The binder covers a surface of strands and adjoining loops on a Cupin 2 domain-containing protein from Marinobacterium, where acidic side chains lie among aromatic and aliphatic ones. All structures and outcomes here are computed, and none is measured.

Target sequence: MTQVNNLLTNLPDASTAEVFEALAGAKGVEIERIVSHGQSSPEIGWCEQDRNEWVMVLRGAARIDFDATEDAGLGKSAELREGDSLNIPAGCRHRVGWTTPDFPTVWLAVHYPADQDPFGEAS

Starting minibinder, 69 residues: RYRIYVFTKKEMKEFLKKYEDVFIESGLKELYEKMKEEVKKYPGLFQLSFKPNENSKKIDIKEFTLRPR

Backbone model:
Amino acid sequence: MTQVNNLLTNLPDASTAEVFEALAGAKGVEIERIVSHGQSSPEIGWCEQDRNEWVMVLRGAARIDFDATEDAGLGKSAELREGDSLNIPAGCRHRVGWTTPDFPTVWLAVHYPADQDPFGEAS
Amino acid sequence: RYRIYVFTKKEMKEFLKKYEDVFIESGLKELYEKMKEEVKKYPGLFQLSFKPNENSKKIDIKEFTLRPR
């Protein structure tokens, strides 16, 4: 059953925690909407996952930080505004450094399989 | 869902020191003590799954796992 969905209307309340909603997927692929409202990762520790993550900010503002000790060519951080997108390779150590507290940030994220890159171990 | 964080031994020691009060306030003192003991003796990496973007006052942990380098 196919229906039109608007990812920017009737947003869930993310004031106390981010809200994740699965939108679509296939084997190894997950497409989700994330709604943030001022949340950020802890100052110590990094997200690391075995799939690539392509992410786009549909509304709001955020900063993604990268582990500066990695030789990945991604720089130290990326500031994202509406329309900005970024591909985070599998195994890349990253975290949400900031999301604006002023209004919701809406992310579209696509997780997809690592190619032939031997990053990290299987989970 | 829960975000997955991966820590080196040094990072996990720093994390446990900085966020001790958060673990206690979250009712996770037993887990906290277990993690401290594992960090002392395990040479690999430490994986922690917790509820996305919990503020610094509380943490909701799903899983703590020892992981090879």

Initially, the binder's first strand pairs with the target backbone at W46 and E48, while its first helix lies over target P42, E43 and I44. Each round makes replacements in the baseline, the best binder so far.

## Round 1: F15L

Binder F15, in the first helix, rests on target P42 and I44. As far as predicted binding goes, F15L is detrimental. Leucine reaches only I44, while binder K18 and Y19 lose their packing against target E43 and P42, respectively. The phenyl ring probably helps seat the helix on this loop.

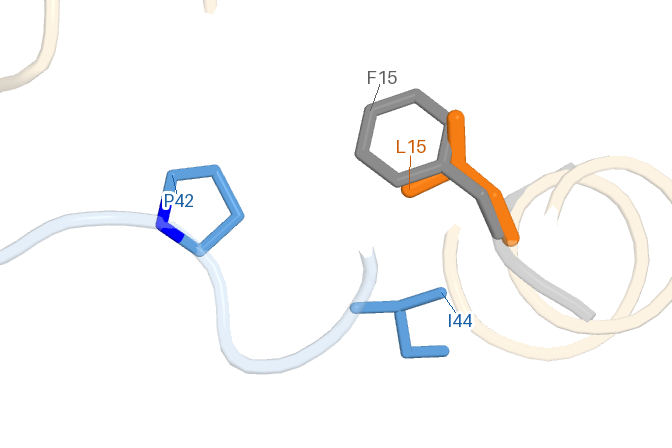
F15L beside target P42 and I44, with the old side chain gray, the new one orange and target residues blue. In every panel, a dashed line is a polar contact in that particular model; some don't hold up in repeat predictions, and the text doesn't count them.

## Round 2: N53D and E54K

Binder N53, in the second strand, grazes target Q39 and S40, and neighboring E54 has no stable contact. Seemingly, the double variant's predicted affinity is higher than the baseline's. D53 forms a backbone hydrogen bond with target S40. K54 hydrogen-bonds to the backbone of target S15 and H37 and lies against S15, G38 and Q39. Either replacement could account for the gain, and both are carried forward.

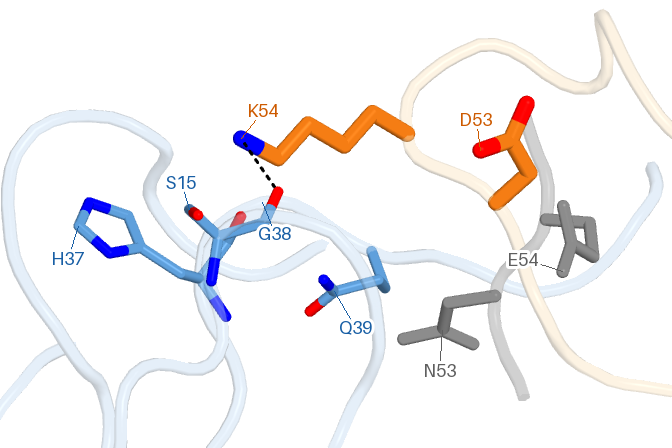
N53D and E54K near target S15, H37, G38 and Q39, with the old binder laid onto the new pose.

## Round 3: K58H

Binder K58, in the third strand, makes no lasting target contact. When K58H is introduced, modelled binding is essentially unchanged. Histidine does not engage the target either, which probably explains the indifference. The baseline keeps lysine.

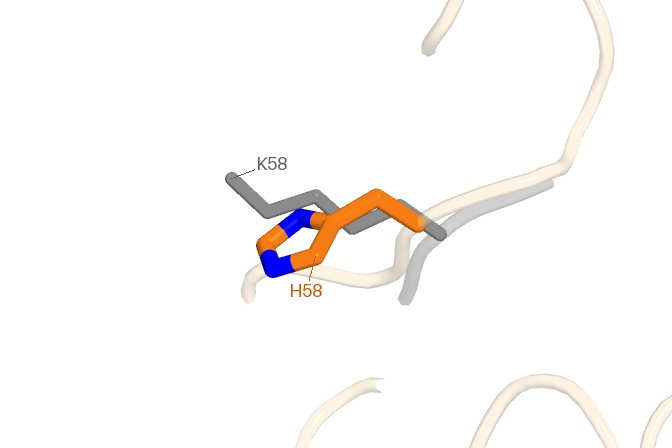
K58H, with no target residue close enough to draw.

## Round 4: F15V

F15V puts a small, branched side chain where the binder's ring meets target P42 and I44. The predicted effect on the binder's hold: much looser. Valine retains only I44, and binder F7, K18 and Y19 each lose a contact with that loop, despite some gains elsewhere. Valine is shorter than leucine and less suited to helices, which may explain the heavier penalty.

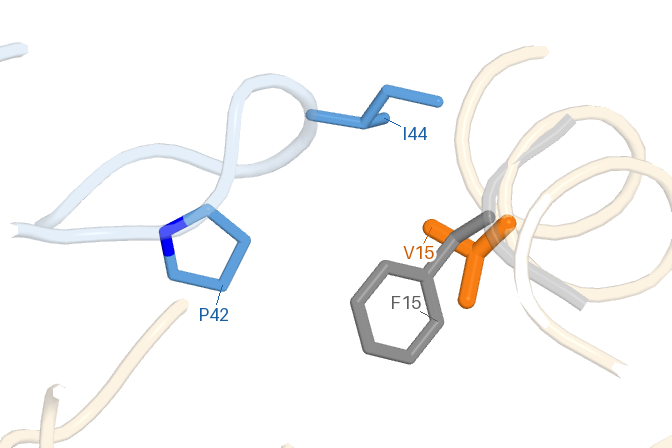
F15V beside target P42 and I44.

## Round 5: L31I

Binder L31, in the second helix, has no regular partner on the target. The model output for L31I is essentially unaltered binding. Isoleucine finds no partner either, consistent with a conservative replacement outside the interface, and is not adopted.

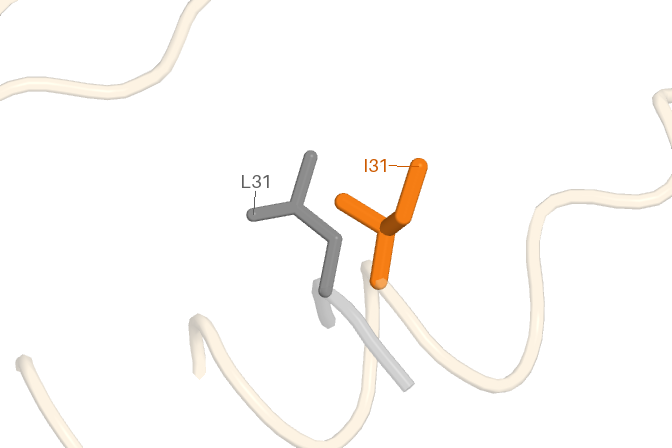
L31I, with no target residue near enough to show.

## Round 6: F15Y and S56V

Binder F15 sits against target P42 and I44, while binder loop residue S56 brushes S41 and P42. F15Y and S56V are evaluated together, and the computed call is unfavorable. Y15 loses P42, and V56 only skims it. Tyrosine's hydroxyl may fit poorly on this nonpolar patch, although S56V could also contribute.

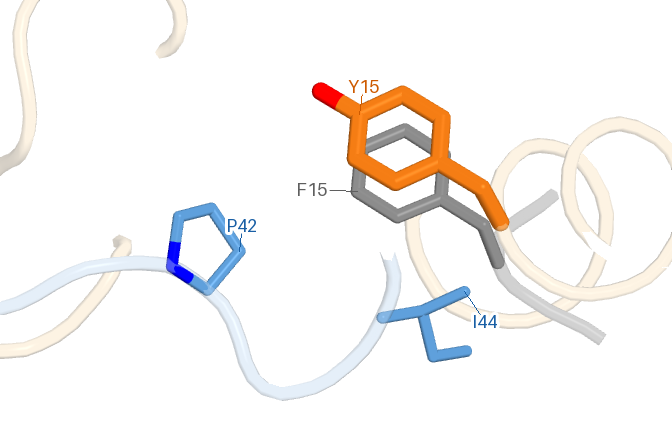
F15Y beside target P42 and I44.

## Round 7: R1F and K54G

Binder R1 lies on target F20 and forms a salt bridge with E32; binder K54 engages target S15 and H37 through Q39. For predicted binding, R1F with K54G is detrimental. F1 touches target F20 and E30 but cannot form a salt bridge, and G54 keeps just a faint contact with Q39. Lost polar interactions at either position could be responsible.

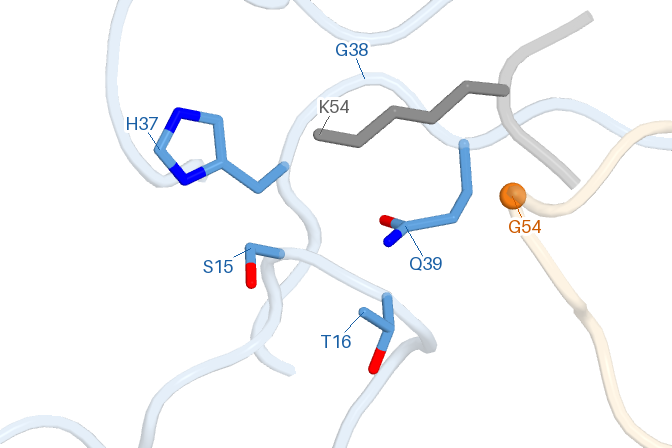
K54G near target S15, T16, H37, G38 and Q39.

## Round 8: Y2G

Binder Y2, just before the first strand, has no persistent target contact. The Y2G variant's computed affinity appears higher than the baseline's. Glycine merely grazes target F20, but binder R3 gains packing against target C47 and V96, and binder I4 gains a backbone hydrogen bond with target E48. Added flexibility may let the strand settle. Y2G joins the baseline.

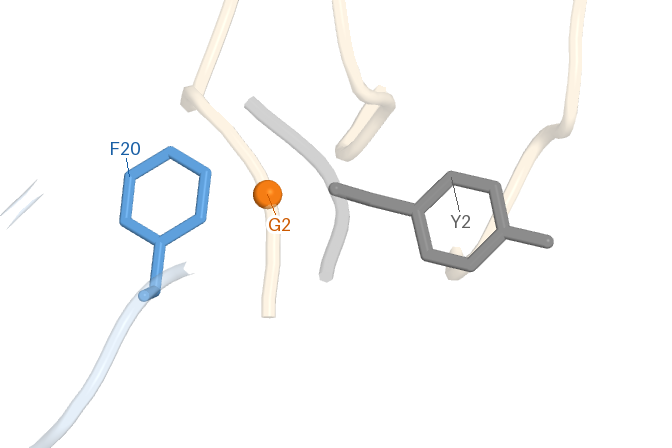
Y2G beside target F20.

## Round 9: R3L and V6E

In the first strand, binder R3 forms a salt bridge with target E18 and contacts F20, C47 and V96. Binder V6 rests on target E48 and hydrogen-bonds through its backbone to W46 and R93. When R3L and V6E are introduced, predicted binding is greatly weakened. The binder cannot be placed reliably, so its new contacts are unknown. Removing the salt bridge and putting an acid near E48 are both plausible causes.

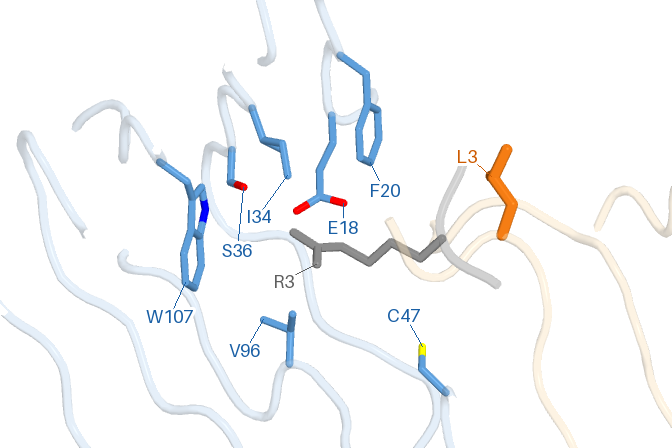
R3L with target residues including E18, F20, C47 and V96.

## Round 10: R1K and I4P

In this baseline, binder R1 only brushes target F20, and binder I4 pairs with the backbone of target E48. The expected effect of R1K with I4P on the binder's hold: neither tighter nor looser. K1 lies on F20 and forms salt bridges with target E30 and E32, while P4 preserves the backbone bond, presumably through its carbonyl. The contacts do not explain why the added salt bridges bring no gain. Neither replacement is kept.

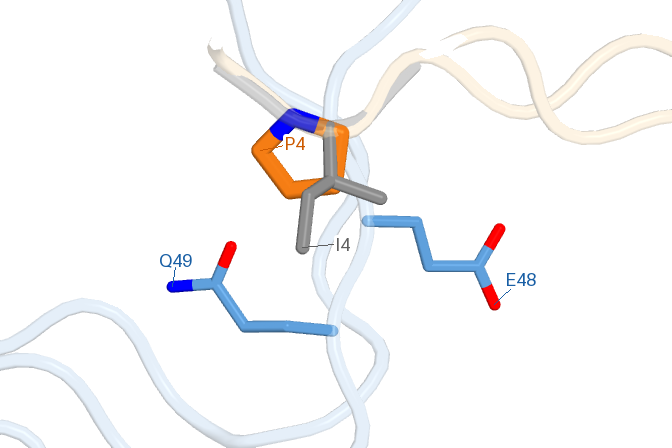
I4P beside target E48 and Q49.

## Round 11: G2R and Y5L

Binder G2 skims target F20. Binder Y5, in the first strand, hydrogen-bonds to target S41 and nestles among S41, P42, W46 and C47. The model output for G2R with Y5L is impaired binding. R2 finds no stable partner, and L5 touches target P42, G45 and W46 without the hydrogen bond. The strand contacts gained in round 8 also disappear, so losing either glycine's flexibility or tyrosine's fit could matter.

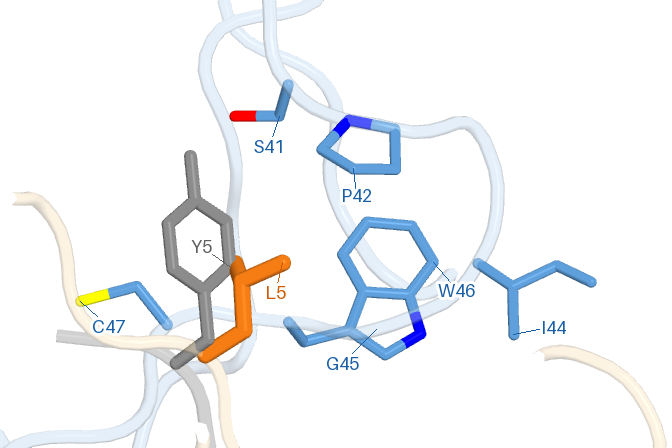
Y5L among target S41, P42, G45, W46 and C47.

## Round 12: P52F

Binder P52, in the second strand, contacts target E18, Q39 and S40. P52F is evaluated for binding, and the predicted call is favorable. Phenylalanine lies against target S41 and P42 instead. Covering P42 with another ring may outweigh the contacts that binder K54 loses with target S15 and G38. P52F is carried forward.

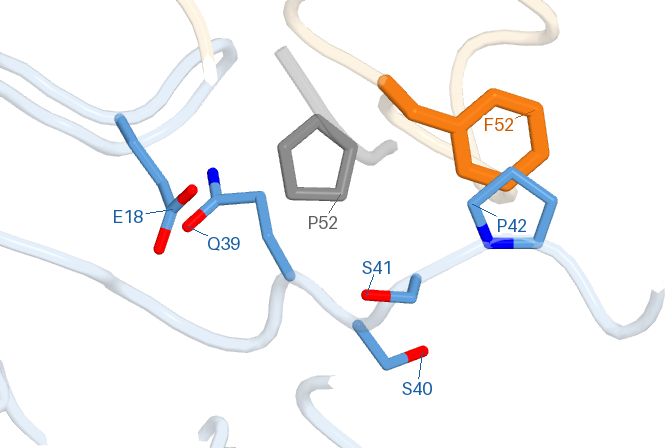
P52F near target E18, Q39, S40, S41 and P42.

## Round 13: E14V and D53T

Binder E14, in the first helix, leans on target I44, and binder D53 now touches target T16. As far as modelled binding goes, E14V with D53T is strongly detrimental. V14 retains I44, while T53 moves to target A17. Binder K51 loses target F20, and binder F52 loses target S41. A displaced second strand or a helix destabilized by valine might be responsible.

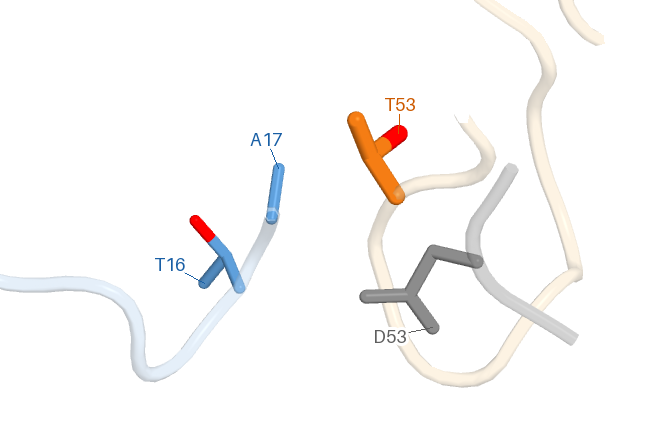
D53T near target T16 and A17, with the old binder laid onto the new pose.

## Round 14: F15L

F15L returns in the updated baseline, where binder F15 still spans target P42 and I44. The variant's predicted affinity again appears lower. Leucine loses P42, this time with no losses elsewhere, which suggests that reaching this proline matters in itself.

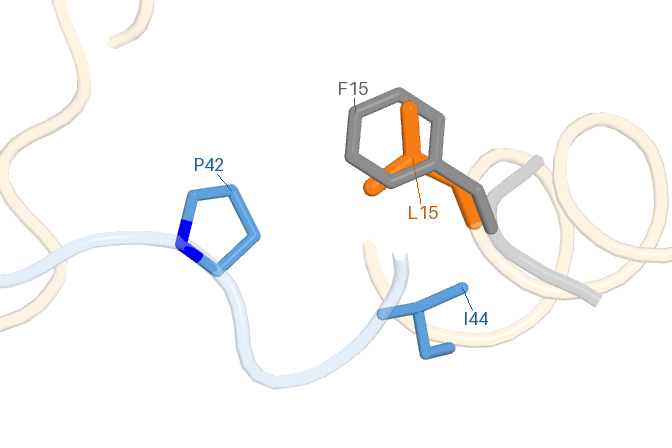
F15L beside target P42 and I44.

## Round 15: R3E

Binder R3 pairs with target E18 and lies against F20, C47 and V96. When R3E is introduced, computed binding is severely weakened. Glutamate scarcely reaches target S41 and C47, and binder R1, Y5 and K51 each lose a contact. The reversed charge probably turns attraction to E18 into repulsion, while the shorter side chain sacrifices packing.

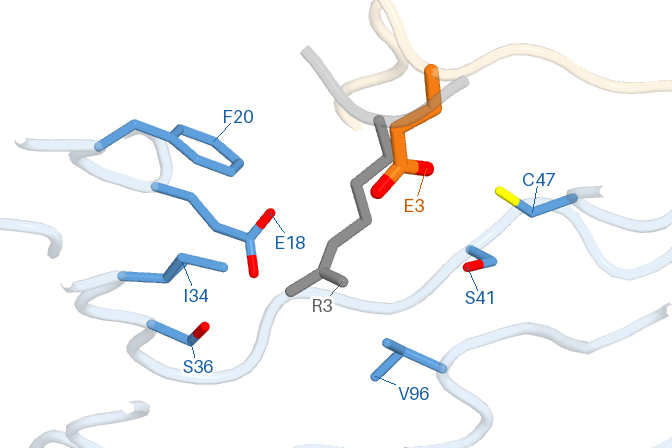
R3E among target E18, F20, S41, C47 and V96.

## Round 16: R1V

Binder R1 rests on target F20 and forms a salt bridge with E32. The predicted effect of R1V on the binder's hold: looser. Valine relocates to target I64, V96 and W107, with its backbone hydrogen-bonded to E53 and H94. Binder R3 trades target E18 for E32 and leaves C47 and V96. The new nonpolar contacts apparently do not repay this disruption, and the baseline stands.

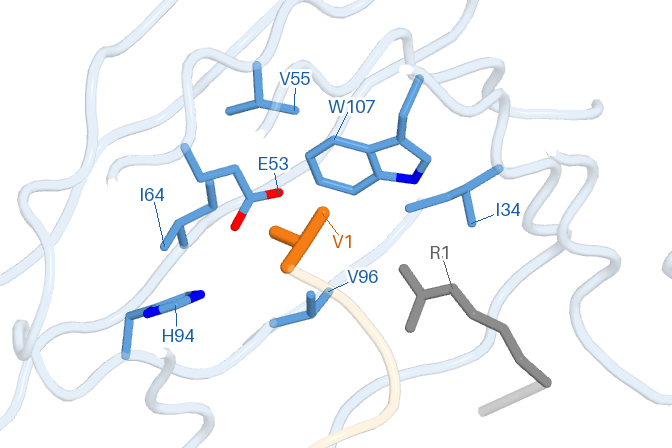
R1V near target E53, I64, H94, V96 and W107, with the old binder laid onto the new pose.

## The resulting design

The best design carries Y2G, P52F, N53D and E54K. It is predicted to bind far better than the start, and its interface is modelled with confidence.

Final sequence: RGRIYVFTKKEMKEFLKKYEDVFIESGLKELYEKMKEEVKKYPGLFQLSFKFDKNSKKIDIKEFTLRPR

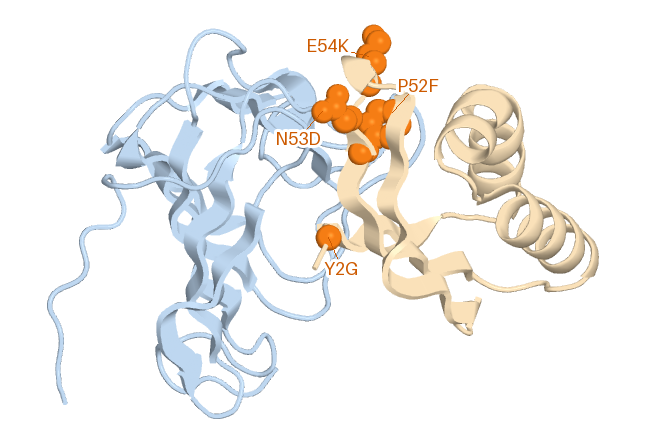
The final complex, with the target pale blue, the binder pale orange and side chains that differ from the start as orange spheres.

## What the target wants

The predictions favor a first strand paired with target W46 and E48, with arginine at binder position 3 to combine packing with a salt bridge to target E18. They also favor flexible glycine at position 2 and a basic residue at position 1, near target F20 and E32. Tyrosine at position 5 appears useful, though it is never replaced alone.

Around target P42, the preferred side chain at binder positions 15 and 52 is phenylalanine. Binder D53 and K54 help as a pair when introduced, although their initial contacts do not persist in the final model. Positions 31 and 58 tolerate the replacements tried.

The predictions argue most strongly against an acid at position 3 or valine at position 15, and also against leucine at 15 or valine at 1. The pairs R3L with V6E and E14V with D53T are heavily disfavored, without showing which member is responsible.